Mutations in a minibinder modelled against L-dopachrome isomerase

The methionine that begins the L-dopachrome isomerase chain lies within the site studied here, among loops bearing aromatic rings, prolines and exposed backbone. The binder is a 94-residue helical protein that meets this surface with its fourth and fifth helices. All structures and binding effects described here are computed, and none has been measured.

Target sequence: MPVIHTHVSTPLSAEQRERIKTAYGQAITAVPGKSEGWLMCPFESDMPIYFAGDDSKPAAYVEVNVFGSDVPRSAWEQLTQSIMKALNEELGIPNDRTYIRYTATTDWGWNGSNF

Starting binder sequence: SLAELERRLARQLRELREKSSGAREAVARIEERIRREYEEKGRGSLPALEAIKSSEEINRDLEEVEMKEHGLARLADQIAVTIYFMAEEARRQQ

A model of the two together, with the target as the first chain:
């Protein structure tokens, strides 16, 4: 059960969003036991983002949250490459203005109950 | 060691099968795909372990176990992590 929650300071067209969503669906398989079949991809665009006090250039903040524990760091490294590539290619966001935060937890709820 | 990880995977899959009720078909598909890769590519071989690790079908079936049987979700997650480390260990030994 994975979530990739994307916040960008740029506009985000429907076509760009679809391509990024597709790239995320392919990328999430780097995380052990995860697939697009349960992936949730929230997008928020056109939001002010200051990085080092500067909002004059594109920026992104991404939260990756998964059900699980002991996620290998190399899996997170693969996601970093794929997510930053997608945001740079589609939205022109520089890698050095993109933060990705990774969290794994077994404290997860779905369909009226917890795991 | 790869041998230790293999024994761990075998124990985890056996536990998953024994405890499964609503997700028995998904568990059977996982076991069948692992067996097939081992038969075709060689047990414990890097090609077999990479195929198992990268299998979208195995990943979907592990998530199906989680969603159908919440009490097995941690075990299903541990199986996925064990598979990952088996492929990593096989790669390191090449």
């Amino acid at each position: 059960m994975p979530v990739i929650h994307t916040h960008v300071s740029t506009p985000l067209s429907a076509e760009q969003r679809e391509r990024i969503k597709t790239a995320y669906g392919q990328a999430i398989t780097a995380v052990p036991g995860k697939s697009e079949g349960w992936l949730m991809c929230p997008f928020e665009s056109d939001m002010p983002i200051y990085f080092a006090g500067d909002d004059s250039k594109p920026a992104a903040y991404v939260e990756v949250n998964v059900f699980g524990s002991d996620v290998p760091r190399s899996a997170w490294e693969q996601l970093t490459q794929s997510i930053m590539k997608a945001l740079n290619e589609e939205l022109g966001i520089p890698n050095d203005r993109t933060y990705i935060r990774y969290t794994a937890t077994t404290d997860w709820g779905w369909n009226g109950s917890n795991f | 060691s790869l041998a230790e990880l293999e024994r761990r995977l075998a124990r985890q899959l056996r536990e998953l099968r024994e405890k499964s009720s609503g997700a028995r078909e998904a568990v059977a598909r996982i076991e069948e795909r692992i067996r097939r890769e081992y038969e075709e590519k060689g047990r414990g071989s890097l090609p077999a372990l990479e195929a198992i690790k990268s299998s979208e079908e195995i990943n979907r079936d592990l998530e199906e176990v989680e969603m159908k049987e919440h009490g097995l979700a941690r075990l299903a997650d541990q199986i996925a992590v064990t598979i990952y480390f088996m492929a990593e260990e096989a790669r390191r030994q090449q």

Each mutant is built on, and compared with, the best design so far, called the template. Mutated positions always belong to the binder.

Changing E to Q at position 56, R to N at position 60 and E to M at position 66 is predicted to strengthen binding. All three lie in the fourth helix. Q56 gains hydrogen bonds to the target's G25 and E36 backbone and rests against its T29, while N60 bonds to target W38. M66 keeps the glutamate's contacts with target M1 and F67, probably suiting these nonpolar neighbours better. The mutations share the credit, and this mutant becomes the template.

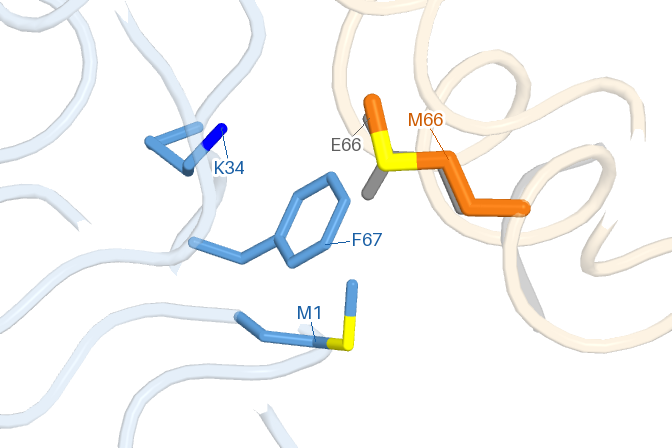
E to M at position 66 beside target M1, K34 and F67, with the old side chain gray, the new one orange and target residues blue. These views use one predicted model apiece and draw its polar contacts as dashes; the text goes by what most predictions agree on, which may be fewer bonds.

With E to I at positions 63 and 64 and R to W at position 74, we'd expect binding to be much weaker than the template's. Binder E63 hydrogen-bonds to the target's M1 backbone and to both the backbone and side chain of S35. Isoleucine cannot do this and retains only contact with target W38. Binder W74 loses the arginine's bond to target T106, while position 64 stays peripheral. The lost polar contacts are the likely cause.

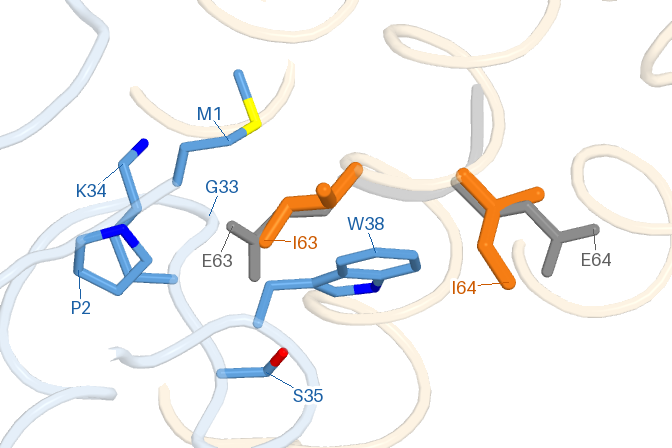
E to I at positions 63 and 64, near target M1, K34, S35 and W38.

After M to Q at position 66 and A to L at position 73, predicted affinity is roughly maintained. Binder Q66 only grazes target M1 and F67, whereas L73 reaches target F115 as well as F67. Binder H70 and D77 each lose a backbone hydrogen bond. Gains and losses may cancel, and the template is retained.

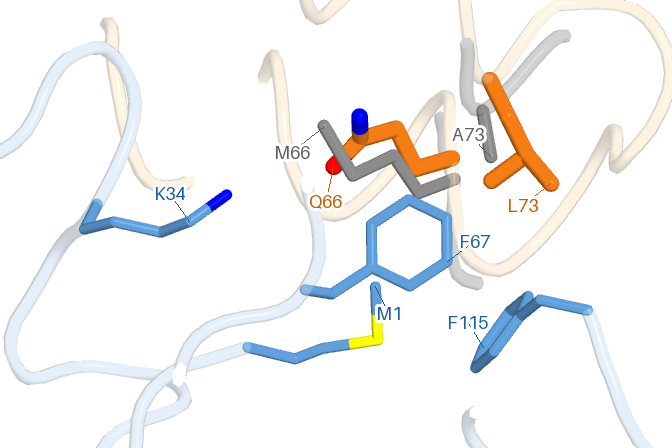
M to Q at position 66 and A to L at position 73, with target M1, F67 and F115.

The computed outcome for E to N at position 63 with D to L at position 77 is a large loss against the template. No reliable pose emerges, so the new contacts are unknown. Asparagine may be too short for the bonds made by binder E63, and leucine cannot reproduce the bond from D77, in the fifth helix, to the target's S69 backbone.

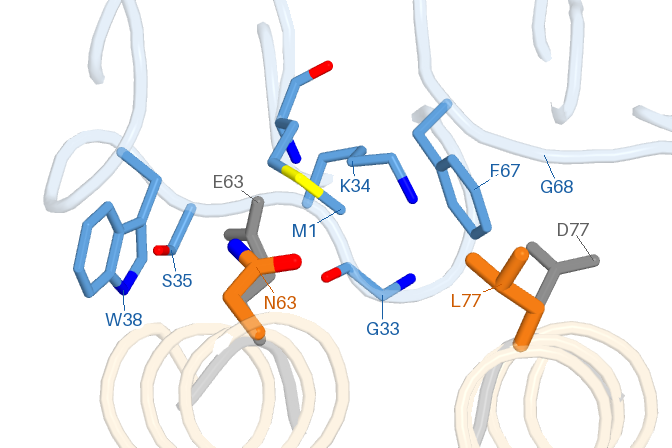
E to N at position 63 and D to L at position 77, overlaid on the template's pose near target M1, S35, W38 and G68.

Within the binder, D to Q at position 77 with E to I at position 88 decreases predicted affinity. Q77 bonds to target K34 and touches G68 but gives up the S69 backbone bond. Position 88 makes no lasting contact in either form, which points to the aspartate's removal as the likelier cause.

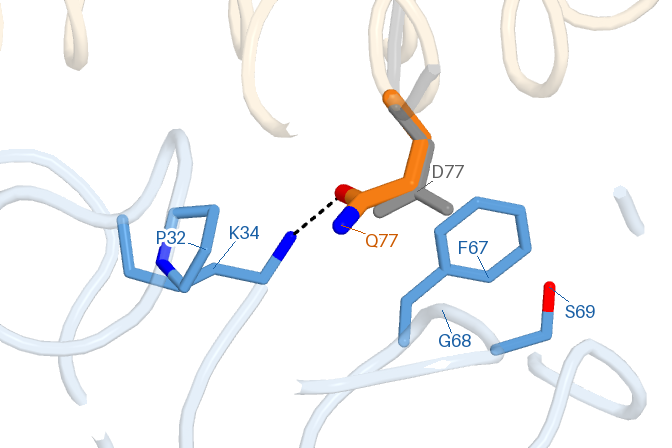
D to Q at position 77, with target K34, G68 and S69.

E to D at position 69 with H to F at position 70 is expected to raise affinity. Binder F70, at the start of the fifth helix, gives up the histidine's bond to the target's N114 backbone but lies against W110, S113, N114 and F115. A nonpolar ring plausibly suits this aromatic patch. Binder N60 also gains a bond to target S35. Loop position 69 stays clear of the target, although its effect is not isolated. Both mutations enter the template.

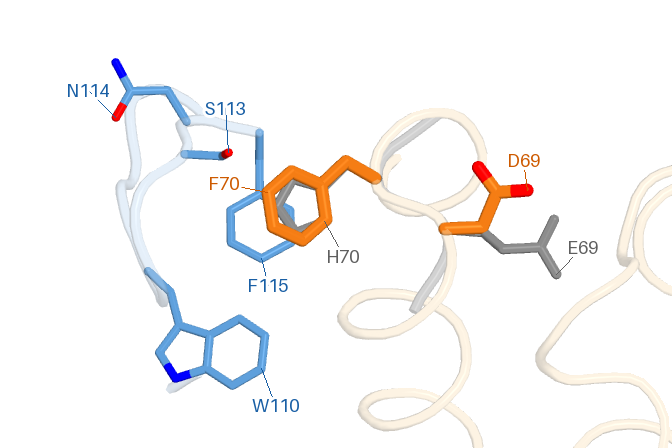
H to F at position 70 and E to D at position 69, near target W110, S113, N114 and F115.

Combining N to Y at position 59, F to D at position 70 and D to H at position 77 greatly weakens predicted binding. The mutant cannot be placed with confidence. It removes binder N59, which bonds to the target's K34 backbone, along with the ring on the aromatic patch and the aspartate at target S69. Any of these could contribute.

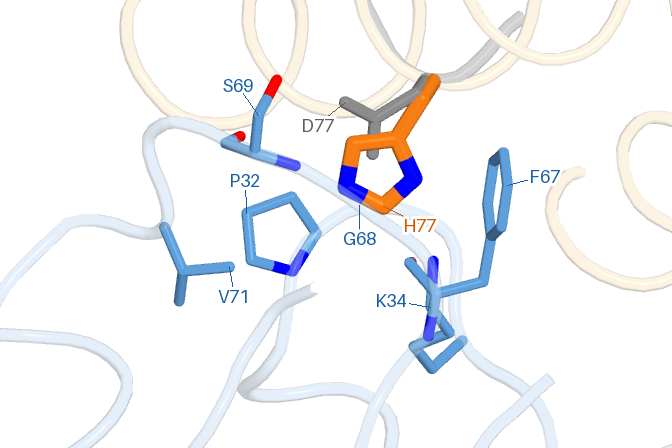
D to H at position 77, superimposed on the template's pose beside target K34, G68 and S69.

For Q to P at position 56, N to D at position 60 and F to Q at position 85, we'd expect weaker binding than the template's. Proline loses both backbone bonds made by binder Q56 and may distort the helix. Binder D60 keeps the bond to target S35, but the side-chain bond between that serine and binder E63 disappears. Binder Q85 no longer contacts target P72.

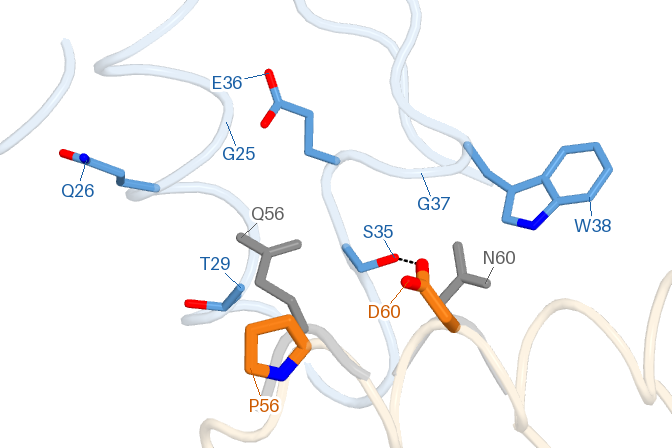
Q to P at position 56 and N to D at position 60, with target G25, T29, S35 and E36.

With N to V at position 60, D to R at position 77 and V to D at position 81, predicted affinity falls sharply. There is no dependable pose to inspect. Valine cannot hydrogen-bond to target S35 through its side chain, arginine reverses the charge at position 77, and aspartate replaces a nonpolar contact with target P32. Each is plausibly unfavorable.

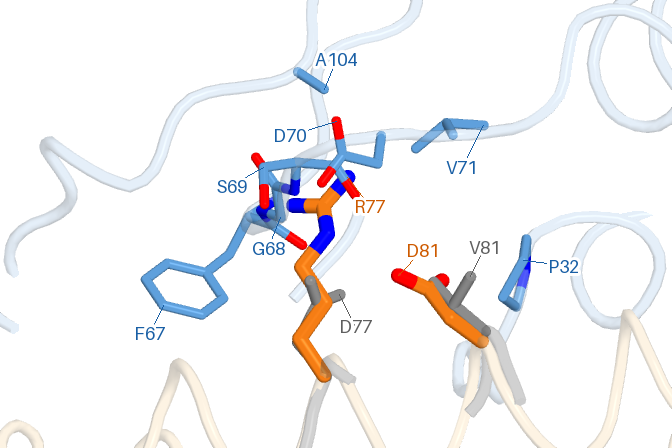
D to R at position 77 and V to D at position 81, placed on the template's pose near target P32, G68, S69 and D70.

Relative to the template, E to I at position 63, Y to I at position 84 and F to Y at position 85 give a large predicted loss. The bound arrangement is again uncertain. Binder Y84 normally lies against target P32, P72 and A75 and hydrogen-bonds to S74, Q78 and the A75 backbone. Removing it together with binder E63 probably strips two polar anchors, obscuring any effect at position 85.

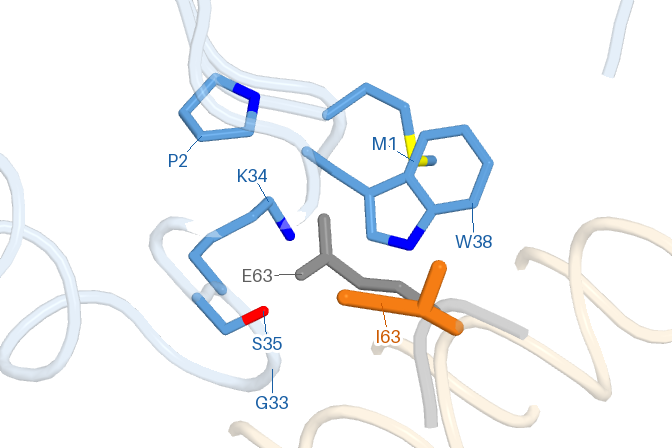
E to I at position 63, with target M1, K34, S35 and W38.

Introducing S to A at position 20, E to A at position 39 and A to G at position 80 increases the binder's predicted affinity. Positions 20 and 39 make no stable target contact, and G80 merely brushes target P32, which the alanine packed against. Elsewhere, binder D77 gains a salt bridge to target K34, and binder R74 settles against target T106. Glycine may let the helix sit differently, but the mutated residues' own contacts do not explain the gain. All three mutations are carried forward.

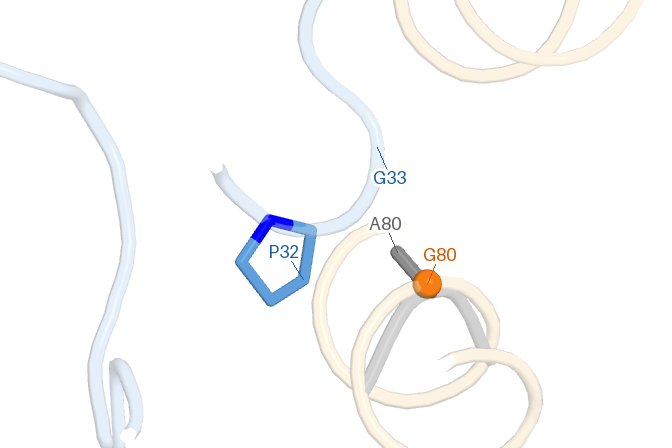
A to G at position 80, beside target P32 and G33.

M to Y at position 66, D to Y at position 77 and Y to I at position 84 are expected to lower affinity greatly. Both new tyrosines form hydrogen bonds, Y66 to target K34 and Y77 to the target's S69 and V71 backbone. However, the salt bridge is gone, binder I84 touches only target P32, and binder F70 loses target W110 and N114. The added contacts apparently do not compensate.

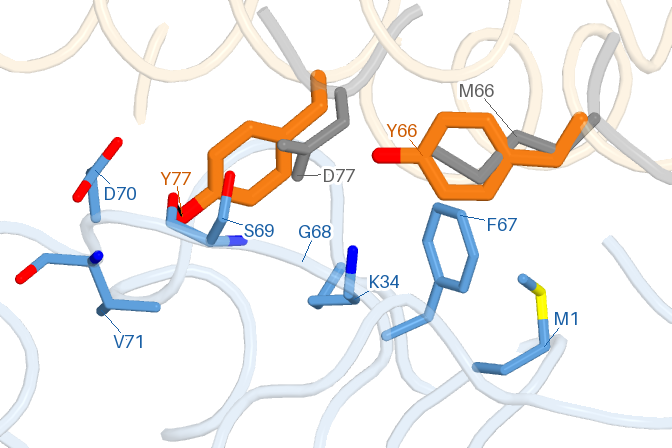
D to Y at position 77 and M to Y at position 66, with target M1, K34, F67, S69 and V71.

Changing Q to F at position 56 and D to E at position 77 markedly weakens modelled binding. Binder F56 rests on target S35, E36 and G37 without the glutamine's hydrogen bonds. Binder E77 keeps its charge but loses both the target K34 salt bridge and the S69 bond, and it approaches the negatively charged target D70. Side-chain length therefore seems to matter here as well as charge.

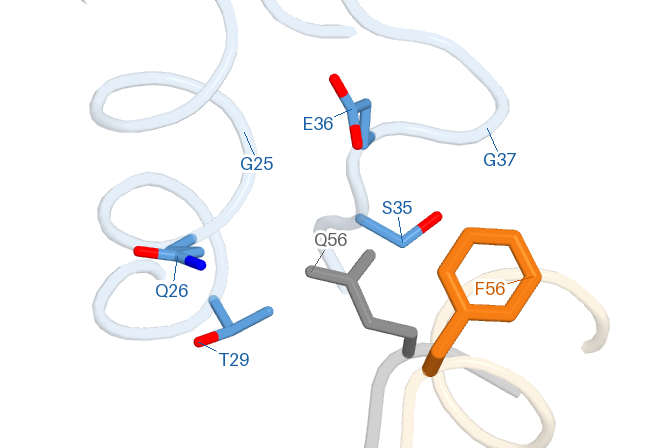
Q to F at position 56, near target T29, S35, E36 and G37.

With Y to F at position 38 and F to R at position 85, we'd expect binding on par with the template's. Position 38, in the second helix, makes no persistent target contact. Binder R85 only skims target D70 and P72, while binder Q78 and E88 gain bonds to target S69 and S74, respectively. The phenylalanine's contact with target P72 appears replaceable, but the template stays unchanged.

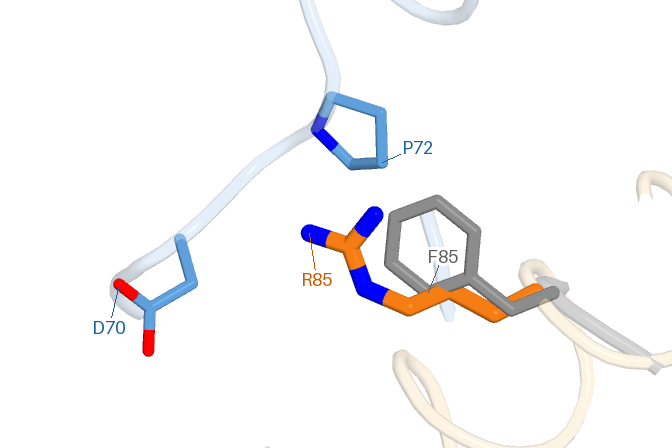
F to R at position 85, with target D70 and P72.

Following Q to R at position 56, V to Y at position 81 and Y to E at position 84, computed affinity decreases steeply. Binder Y81 adds bonds to the target's S69 and D70 backbone. Yet R56 and E84 lose all their predecessors' hydrogen bonds, and binder D77 loses its salt bridge. These losses probably outweigh what the new ring provides.

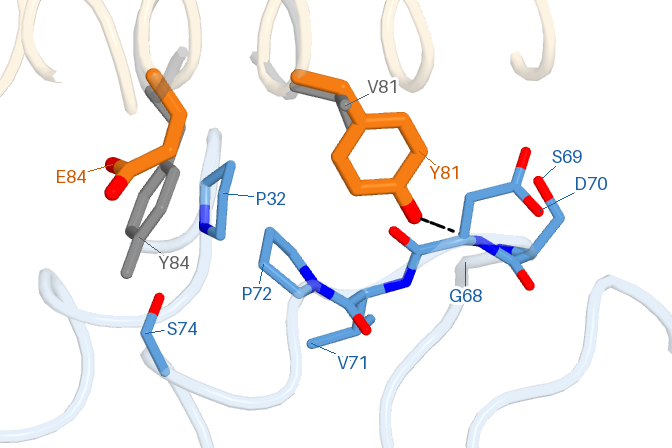
V to Y at position 81 and Y to E at position 84, with target P32, S69, D70, P72 and S74.

The predicted result of S to A at position 54, F to H at position 70 and Y to Q at position 84 is a large loss against the template. Position 54 gives up only a faint contact with target T29. Binder H70 bonds to target S113 but leaves W110. Binder Q84 preserves contact with both target prolines and the S74 bond, but not the bonds to target Q78 and A75. Smaller polar groups seem to be incomplete substitutes for these two rings.

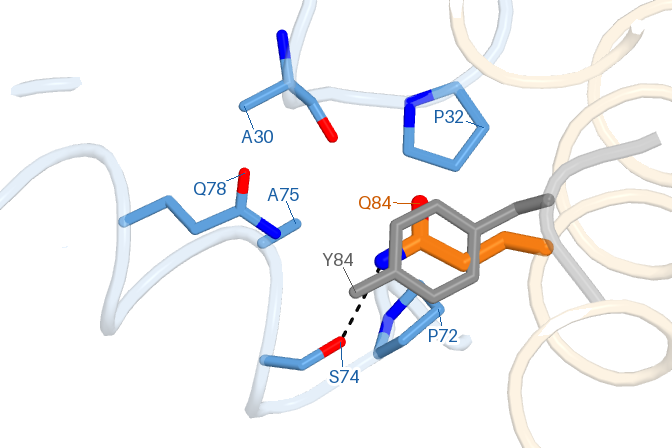
Y to Q at position 84, with target P32, P72, S74, A75 and Q78.

In the binder, N to W at position 60, D to Y at position 77 and Y to L at position 84 greatly decrease predicted affinity. No convincing pose is found. Tryptophan may crowd the space beside target W38, while the other mutations remove the charge paired with target K34 and the hydroxyl near target S74 and Q78.

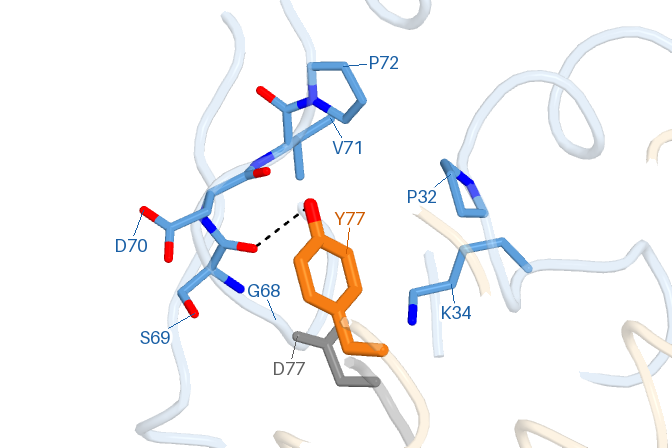
D to Y at position 77, with target K34, G68, S69 and V71.

S to L at position 54, Q to R at position 56 and F to W at position 85 are expected to lower affinity substantially. Binder L54 makes no lasting contact, and W85 keeps target P72. Binder R56 bonds to target T29 instead of the G25 and E36 backbone. Binder N60 loses its bond to target W38, although N59 gains backbone bonds. This rearrangement may be responsible, but the contacts only partly explain so large a drop.

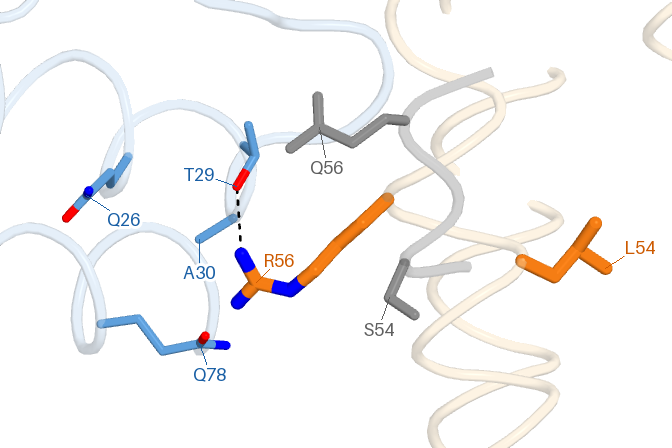
Q to R at position 56 and S to L at position 54, with the old binder overlaid on the new pose near target Q26, T29 and A30.

The best design overall is the template formed when positions 20, 39 and 80 were mutated, which also carries Q56, N60, M66, D69 and F70. It is predicted to bind far better than the starting design, with a confidently modelled interface.

Final binder sequence: SLAELERRLARQLRELREKASGAREAVARIEERIRREYAEKGRGSLPALEAIKSSQEINNDLEEVMMKDFGLARLADQIGVTIYFMAEEARRQQ

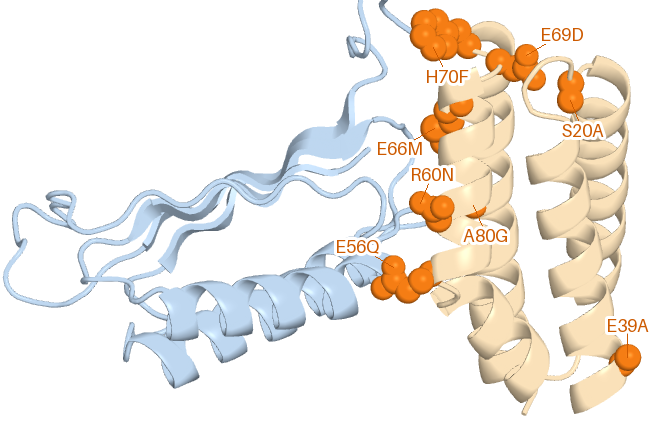
The final complex, with the target pale blue, the binder pale orange and side chains that differ from the start shown as orange spheres.

The predictions favor a binder that matches the target's exposed backbone with polar side chains of suitable length: Q56 at target G25 and E36, N59 at K34, E63 at M1 and S35, and D77 at S69, where it also pairs with K34. Binder N60 and R74 add bonds to target W38 and T106. Nonpolar binder residues M66, M67 and F70 cover the patch formed by target M1, F67, W110 and F115. Binder V81 meets target P32, and Y84 supplies both a ring against the prolines and a hydroxyl for hydrogen bonding.

Positions 66, 73 and 85 show some tolerance. The predictions disfavor replacing Q56, E63, D77 or Y84, even with glutamate at position 77, and adding bulky rings at the expense of existing hydrogen bonds. Because every mutant combines mutations, these preferences are inferred from recurring patterns, and no single residue's contribution is established.